# Tuning an antibody Fv against a sugar ABC transporter ATPase

The target was a sugar ABC transporter ATPase from Burkholderiaceae: MKKLLLLAPAALALAACGSSGPTRDASQPLVYVTSQRTASYITECLESRLSRVQASSVGGSTELAVGSGSDTAYFVTLTPVSAGAVIKVMRPANAPDDPPEPEMRFDIARCAT

The starting Fv, with heavy (HC) and light (LC) chains each numbered sequentially: VH: EVQLQQSGTVLARPGTSVKMSCKASGYTSTISRSHWVKQRPGQGLEWIGSILINKGNTNYKQKFKGKAKLTAVTSASTAYMEVNSLTNEDSAVYYCTRRFRDEDPFYWGQGTLVTVSA VL: DIQMTQTTSSLSASLGDRVTIGCRASQDIYSYLNWYQQKPDGAVRLLIYYADKLYSGVPSRFSGSGSGTHFSLTISNLEQEDIGTYFCHQSVGVVTTFGSGTKLEIK

Folding the sequences together gives this model.
Amino acid sequence: MKKLLLLAPAALALAACGSSGPTRDASQPLVYVTSQRTASYITECLESRLSRVQASSVGGSTELAVGSGSDTAYFVTLTPVSAGAVIKVMRPANAPDDPPEPEMRFDIARCAT
Amino acid sequence: EVQLQQSGTVLARPGTSVKMSCKASGYTSTISRSHWVKQRPGQGLEWIGSILINKGNTNYKQKFKGKAKLTAVTSASTAYMEVNSLTNEDSAVYYCTRRFRDEDPFYWGQGTLVTVSA
Amino acid sequence: DIQMTQTTSSLSASLGDRVTIGCRASQDIYSYLNWYQQKPDGAVRLLIYYADKLYSGVPSRFSGSGSGTHFSLTISNLEQEDIGTYFCHQSVGVVTTFGSGTKLEIK
Repeated sequence: MKKLLLLAPAALALAACGSSGPTRDASQPLVYVTSQRTASYITECLESRLSRVQASSVGGSTELAVGSGSDTAYFVTLTPVSAGAVIKVMRPANAPDDPPEPEMRFDIARCAT
Repeated sequence: EVQLQQSGTVLARPGTSVKMSCKASGYTSTISRSHWVKQRPGQGLEWIGSILINKGNTNYKQKFKGKAKLTAVTSASTAYMEVNSLTNEDSAVYYCTRRFRDEDPFYWGQGTLVTVSA
Repeated sequence: DIQMTQTTSSLSASLGDRVTIGCRASQDIYSYLNWYQQKPDGAVRLLIYYADKLYSGVPSRFSGSGSGTHFSLTISNLEQEDIGTYFCHQSVGVVTTFGSGTKLEIK
């Protein structure tokens, strides 16, 4: 005797992909975008808007350590491309929340445009 | 229109320090990075470091860390470089150079000649 | 750091000649390359920026070409005032570096 397996698919859960800020582990970038601004421009812009920025060269990229007191809150890597730069922002484990993440995202967006 | 005016020639003795200046005029923005470049006689151009005029953030080539000190006075649009513990190896022309906007070229000062002799 | 190499340290040419000066970067710098002339008196003058853009007031006999890792400066119809040393300069990030220079003399 054949027995037809029923299909009761019913519940198609709409996964709202977290635009509202799910926390990622430290291995995922906070920000990963391309800008038409040069690495030099973005660096000077971020240095002017943020109070504690240390810039260095790492393998042809620029790395910005954004600090809170003696601790680093964010690392910004600016990798040159033919017409601008790729911006990658990483947050170290146990990083201070200064500047707060929404402020950091705003400053990145301002310096990227 | 934009001019970078550097301080005059310095004759110095070994073991002393020299502080030189680079003033920008003919520009309305206070946001710019001033770079410093060394040229010994008969040699090429060597980058020393940079300073962001409005914030004082510095970057140095490794060999010049502790040897050169960059400072700035934002209201005067002036960058300074102090070179300490002078030896004959420090005898050079020192240039300042700046770029104000992404699309601008680098502007250059006329250079400051430093001669170190006993 | 990005190393800039100018393999020709000096060259002699005659008035009216066409000369080409090369510059090589140790890694991709896209078009973030500038060319400068240093006069015998030490004055530094920008000629070309962004690899091939002629700076205002520079004679059109100067031209730049290249991208990535290989770049050249060409001077056509060489004139007496073209005497000097020519440097390439990368400006891709916060640390900039210069080529060792090519000295140009008129025979």

All structures and outcomes here came from computational prediction, and none was confirmed by experiment.

## Trial 1

LC Y32L + LC S91R was predicted to weaken binding sharply. LC Tyr32 had rested against target Thr38 and hydrogen-bonded to the Gly84 backbone, while LC Ser91 had no lasting contact. Leucine lacks that hydroxyl, but the variant could not be placed reliably, and neither swap could be blamed alone.

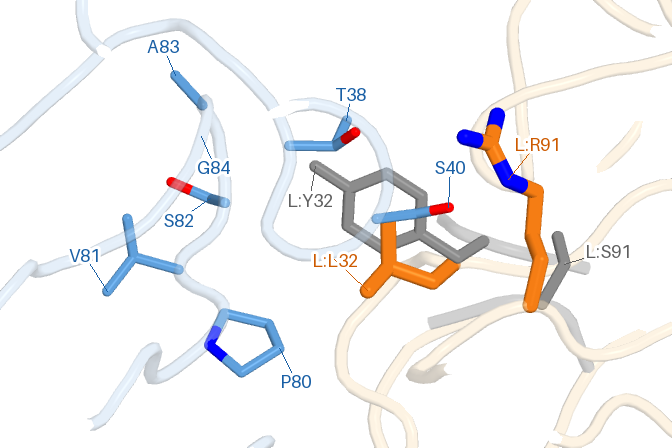
LC Y32L + LC S91R near target Thr38, Ser40 and Gly84, with old side chains gray, new ones orange and target residues blue. Only one of the repeated predictions is pictured each time, with dashes for its possible hydrogen bonds; the discussion ignores those that don't recur across predictions.

## Trial 2

HC N57Y was expected to give a much weaker binder. In CDR-H2, the asparagine had hydrogen-bonded to target Glu47 and the Val53 backbone. No dependable pose emerged with tyrosine, whose long ring probably could not reproduce the geometry of the compact amide.

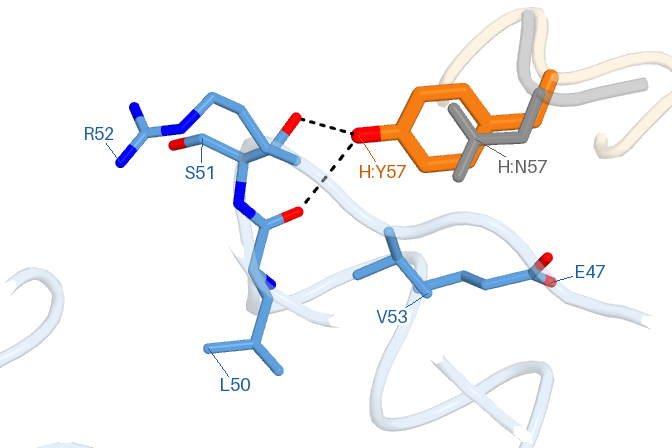
HC N57Y beside target Glu47 and Val53.

## Trial 3

HC K55Y + LC G93H was predicted to be very harmful. HC Lys55 had lain along target Glu47 and Ser48, and LC Gly93 had grazed target Ser40 and Thr62. Losing a positive charge or crowding CDR-L3 might have been responsible, but the resulting complex was too uncertain to tell.

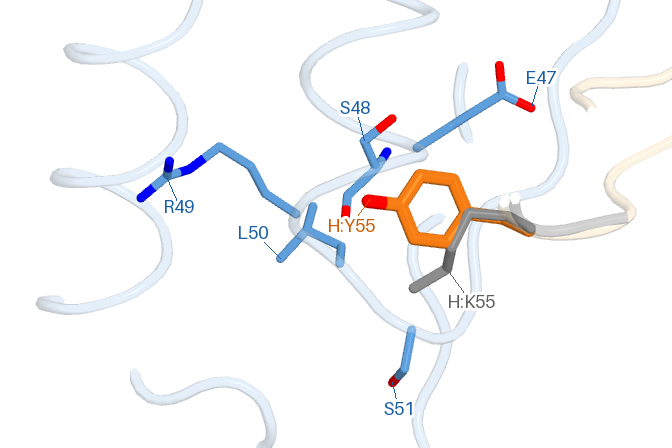
HC K55Y, overlaid on the parent pose, near target Glu47 and Ser48.

## Trial 4

With HC D102M + LC Y30H + LC Y32H, predicted binding weakened greatly. HC Asp102 had hydrogen-bonded to target Thr38, and the CDR-L1 tyrosines to the target backbone at Pro80 and Gly84. Methionine is a poor hydrogen-bond partner and histidine is shorter than tyrosine, which may explain why no convincing arrangement was found.

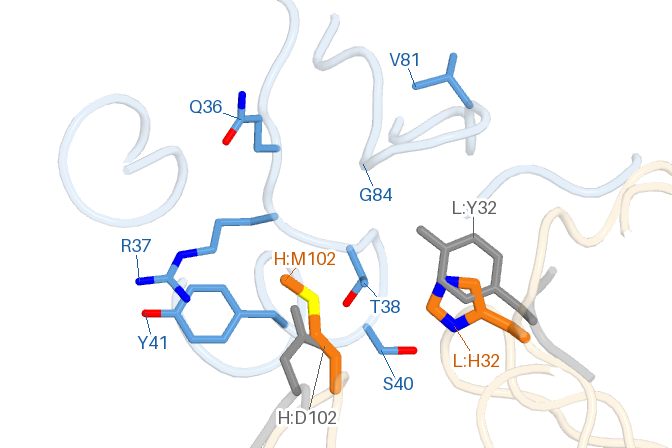
HC D102M + LC Y32H, overlaid on the parent pose, near target Thr38, Tyr41 and Gly84.

## Trial 5

LC Y32A alone was predicted to weaken binding severely. Alanine removed both the ring that met target Thr38 and the hydroxyl available to the Gly84 backbone, and the Fv lost its well-defined placement. This single swap suggested that LC Tyr32 was an anchor.

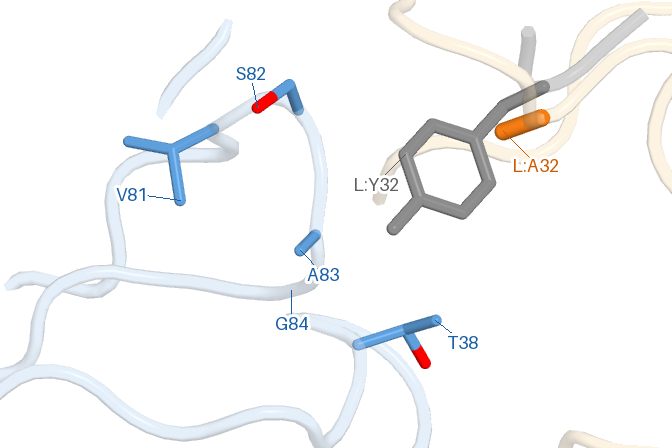
LC Y32A opposite target Thr38 and Gly84.

## Trial 6

HC D102S + LC Y32H was expected to make a far weaker binder. Both original residues had touched target Thr38, with HC Asp102 also against target Tyr41. The replacements stayed polar but perhaps fell short of their partners; the pose was too doubtful to check.

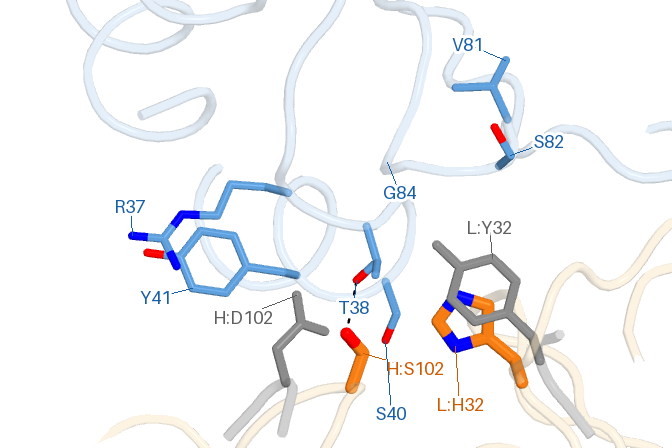
HC D102S + LC Y32H around target Thr38, Tyr41 and Gly84.

## Trial 7

HC N57W + LC Y32M was predicted to do substantial harm. It replaced the amide bonded to target Glu47 and Val53 and the tyrosine bonded to target Gly84, leaving no trustworthy complex. Each position had already proved sensitive alone, so either swap might have sufficed.

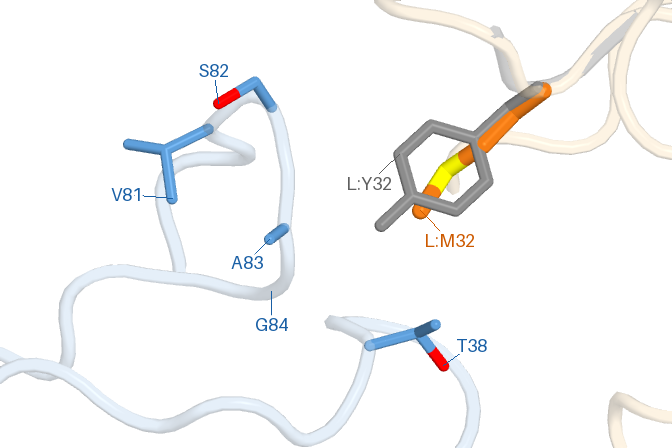
LC Y32M, overlaid on the parent pose, near target Thr38 and Gly84.

## Trial 8

For HC R33Y + HC K55H, the prediction was much weaker binding. HC Arg33, in CDR-H1, had formed salt bridges with target Glu44 and Glu47, and HC Lys55 had flanked the same helix. The variant's placement was unresolved, but stripping positive charge from opposite this acidic patch was a plausible cause.

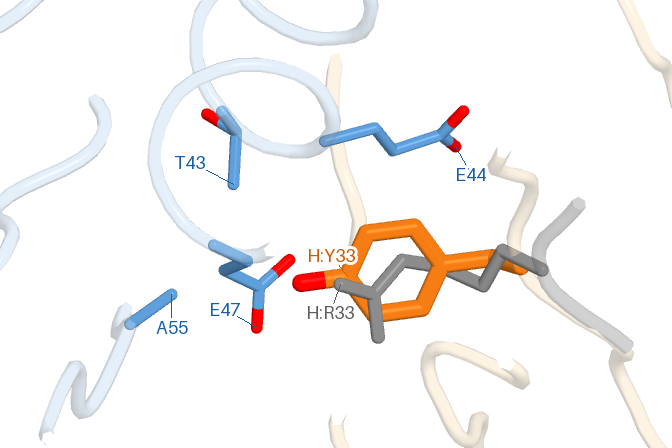
HC R33Y, overlaid on the parent pose, facing target Glu44 and Glu47.

## Trial 9

HC K55N + LC Y30G + LC V92L was predicted to be strongly harmful. LC Tyr30 had covered target Pro80, Val81 and Ser82, LC Val92 had abutted that proline, and HC Lys55 had met the target helix. Glycine gave up an entire aromatic surface, though with no reliable pose its share of the damage was unclear. The starting Fv remained the parent sequence.

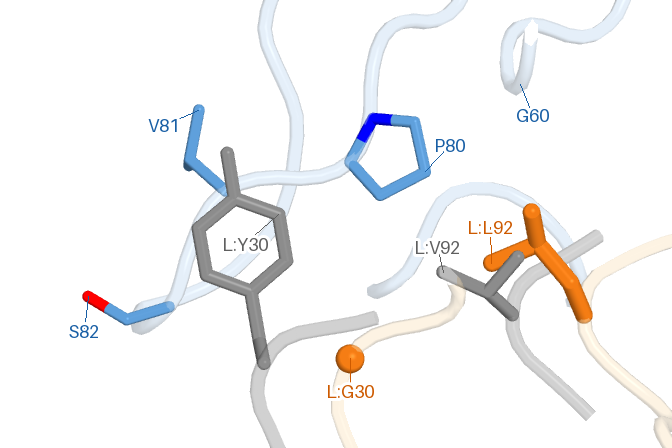
LC Y30G + LC V92L near target Pro80, Val81 and Ser82.

## Trial 10

LC S31E + LC V94I was predicted to strengthen binding greatly. LC Ser31 had made no consistent contact, whereas the longer glutamate hydrogen-bonded to target Ser82. In CDR-L3, isoleucine kept valine's contacts with target Thr43 and Thr62 and extended to Ala55 and Ser56 on a target strand. Extra reach at either site could have helped, and both swaps entered the parent sequence.

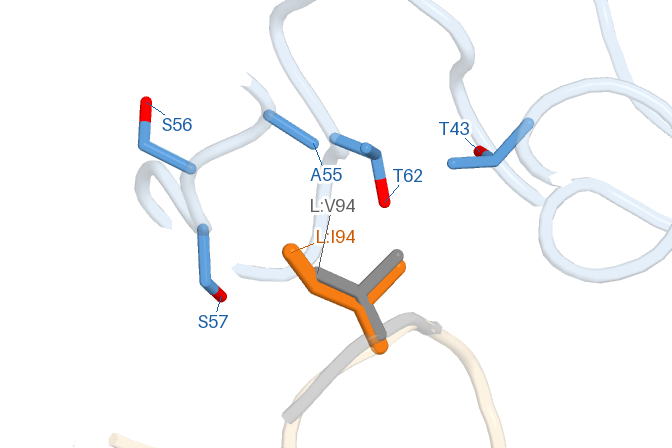
LC V94I among target Thr43, Ala55, Ser56 and Thr62.

## Trial 11

HC N57D was expected to yield a much weaker binder. Aspartate still touched target Glu47, but asparagine's hydrogen bond gave way to a close approach of negative charges. Since the shape hardly changed, the likely requirement was a neutral donor, and a compact one given the earlier tyrosine result.

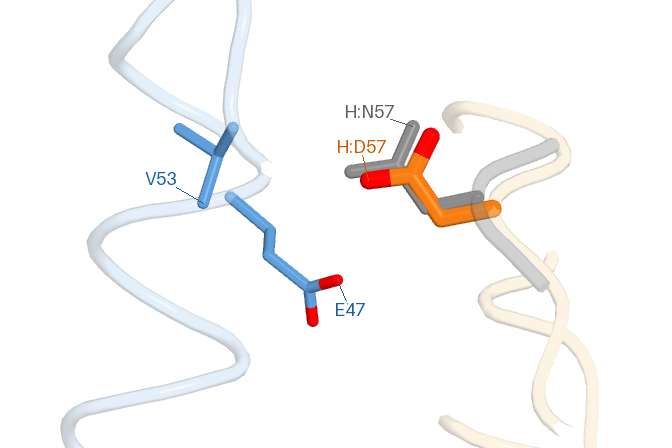
HC N57D next to target Glu47 and Val53.

## Trial 12

HC K55N + HC D102S + LC I94F was predicted to weaken binding markedly. HC Asn55 bonded to the target backbone at Glu47 instead of Leu50 and left Ser48. HC Ser102 lost the hydrogen bonding to target Thr38, and LC Phe94 lost touch with target Thr43. Although HC Arg99 gained a bond to target Ser40, HC Asn54 and HC Asn59 lost theirs, suggesting a wider loosening of CDR-H2.

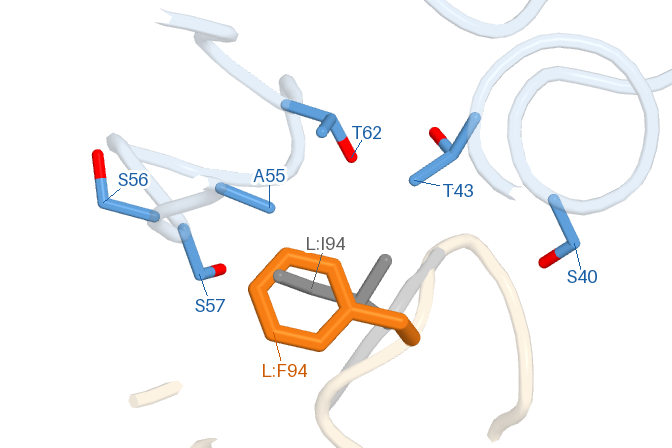
LC I94F among target Thr43, Ala55, Ser56 and Thr62.

## Trial 13

HC R101I + LC D52N + LC S91R was predicted to be helpful. In CDR-H3, HC Arg101 had found no stable partner, but isoleucine nestled against Tyr41, Glu44 and Cys45 on the target helix. LC Asn52 stayed out of contact, and LC Arg91 only brushed target Ser40.

Elsewhere, HC Arg99 gained a salt bridge to target Glu44 and HC Asn57 regained its bond to the target Val53 backbone, while HC Asp102 stopped hydrogen-bonding to target Thr38. The new hydrophobic contact seemed the likeliest benefit, but it was never isolated. All three swaps were carried forward.

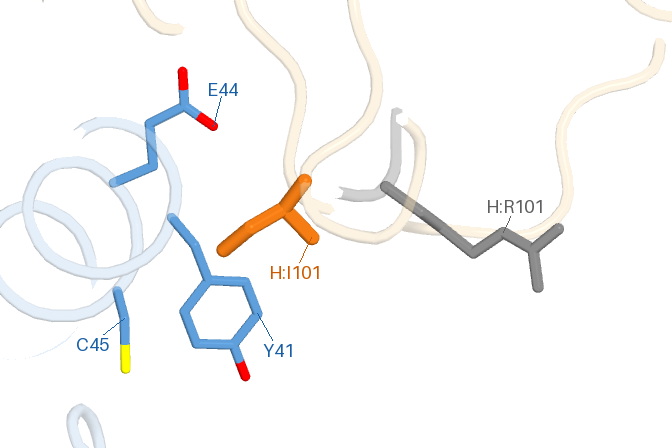
HC R101I against target Tyr41, Glu44 and Cys45.

## Trial 14

HC L52Y + LC Y30F + LC I94A was expected to produce a far weaker binder. HC Leu52 had fitted against target Glu44 and Glu47, where tyrosine may have been too bulky. LC Phe30 lacked the hydroxyl for the target Pro80 backbone, and LC Ala94 offered much less surface than isoleucine. No credible pose was available to distinguish these explanations.

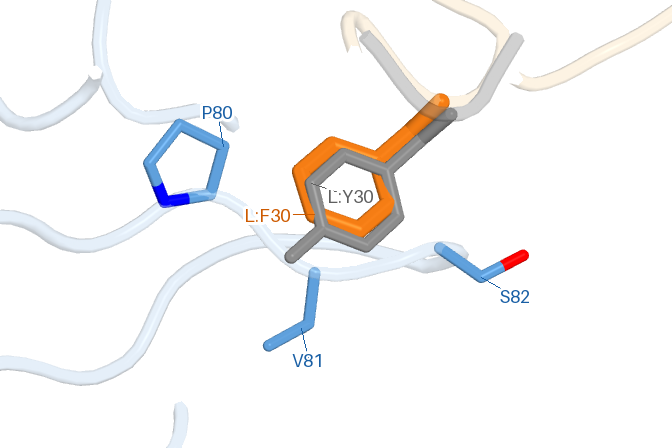
LC Y30F alongside target Pro80, Val81 and Ser82.

## Trial 15

Under HC R33Y + LC Y32T, predicted binding weakened steeply. HC Tyr33 replaced the salt bridges to target Glu44 and Glu47 with hydrogen bonds. LC Thr32 still met target Thr38 but no longer bonded to the Val81 and Gly84 backbone. CDR-H2 also shed contacts, and a new salt bridge from LC Arg91 to target Glu44 apparently could not compensate.

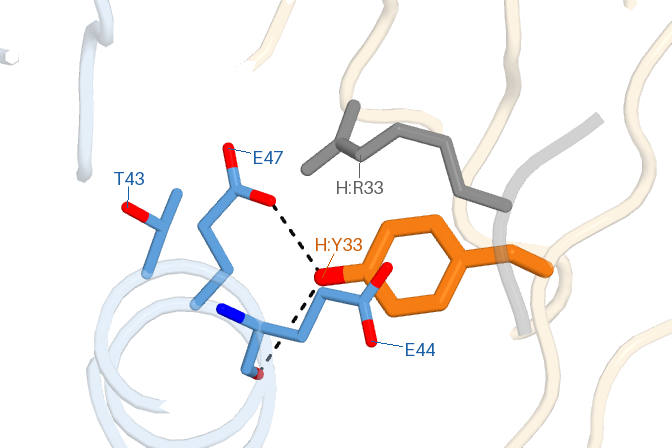
HC R33Y facing target Thr43, Glu44 and Glu47.

## Trial 16

HC R99K was predicted to strengthen binding. The local contacts did not explain this: arginine's salt bridge from CDR-H3 to target Glu44 vanished, and lysine found no regular partner. The benefit may have been indirect, since LC Glu31 settled against target Ser82 and bonded to the Ala83 backbone, a bond LC Tyr50 lost, while LC Tyr32 met target Pro80. The swap joined the parent sequence.

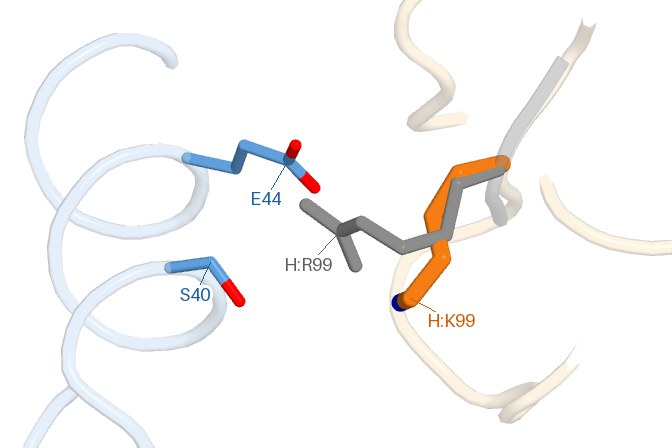
HC R99K near target Ser40 and Glu44.

## Trial 17

HC I31R + HC T58E + LC I94V was predicted to be highly harmful. HC Arg31 only skimmed target Ser48, where isoleucine had sat closely, and position 58 of HC remained out of contact. LC Val94 retained only target Ala55, and CDR-H2 lost contacts along the target helix. This fitted a preference for LC Ile94 without proving it, and the swaps were dropped.

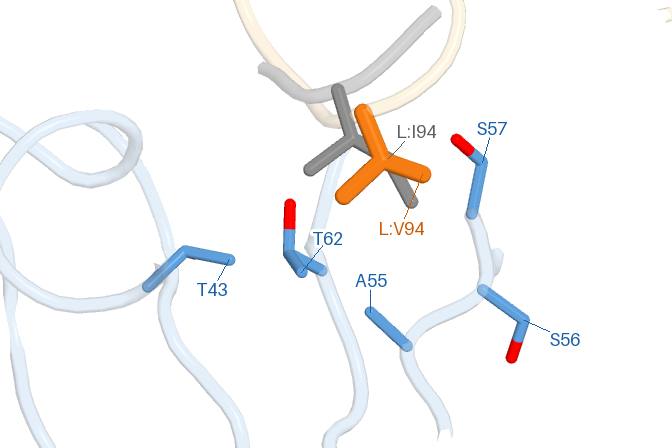
LC I94V among target Thr43, Ala55, Ser56 and Thr62.

## The resulting design and what the target favors

The best design carried HC R99K + HC R101I + LC S31E + LC D52N + LC S91R + LC V94I and was expected to be a much stronger binder than the start: VH: EVQLQQSGTVLARPGTSVKMSCKASGYTSTISRSHWVKQRPGQGLEWIGSILINKGNTNYKQKFKGKAKLTAVTSASTAYMEVNSLTNEDSAVYYCTRKFIDEDPFYWGQGTLVTVSA VL: DIQMTQTTSSLSASLGDRVTIGCRASQDIYEYLNWYQQKPDGAVRLLIYYANKLYSGVPSRFSGSGSGTHFSLTISNLEQEDIGTYFCHQRVGIVTTFGSGTKLEIK

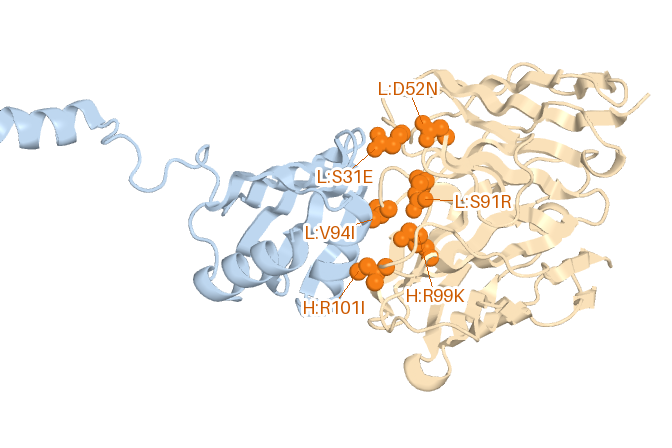
The final complex, with the target pale blue, the binder pale orange and side chains that differ from the start as orange spheres.

At the target's acidic helix, the predictions favored a positive HC Arg33 facing target Glu44 and Glu47, and a compact, neutral donor at HC Asn57. Aliphatic HC Ile31, Leu52 and Ile101 lay along the helix, while HC Asn54, Lys55 and Asn59 supplied further hydrogen bonds.

Along target Pro80 to Gly84, they favored LC Tyr30 and Tyr32, which combined ring contact with backbone hydrogen bonds, and the polar reach of LC Glu31. Between target Thr43 and the neighboring strands, medium-sized, branched LC Ile94 appeared to fit best.

The predictions argued most directly against an acid or a bulky ring at HC position 57 and against truncating LC Tyr32. They also preferred lysine to arginine at HC position 99, despite the lost salt bridge. Removing the charge from HC Arg33 or Lys55, or replacing LC Tyr30, looked unfavorable too, though that evidence, like that for the other retained swaps, came only from combinations.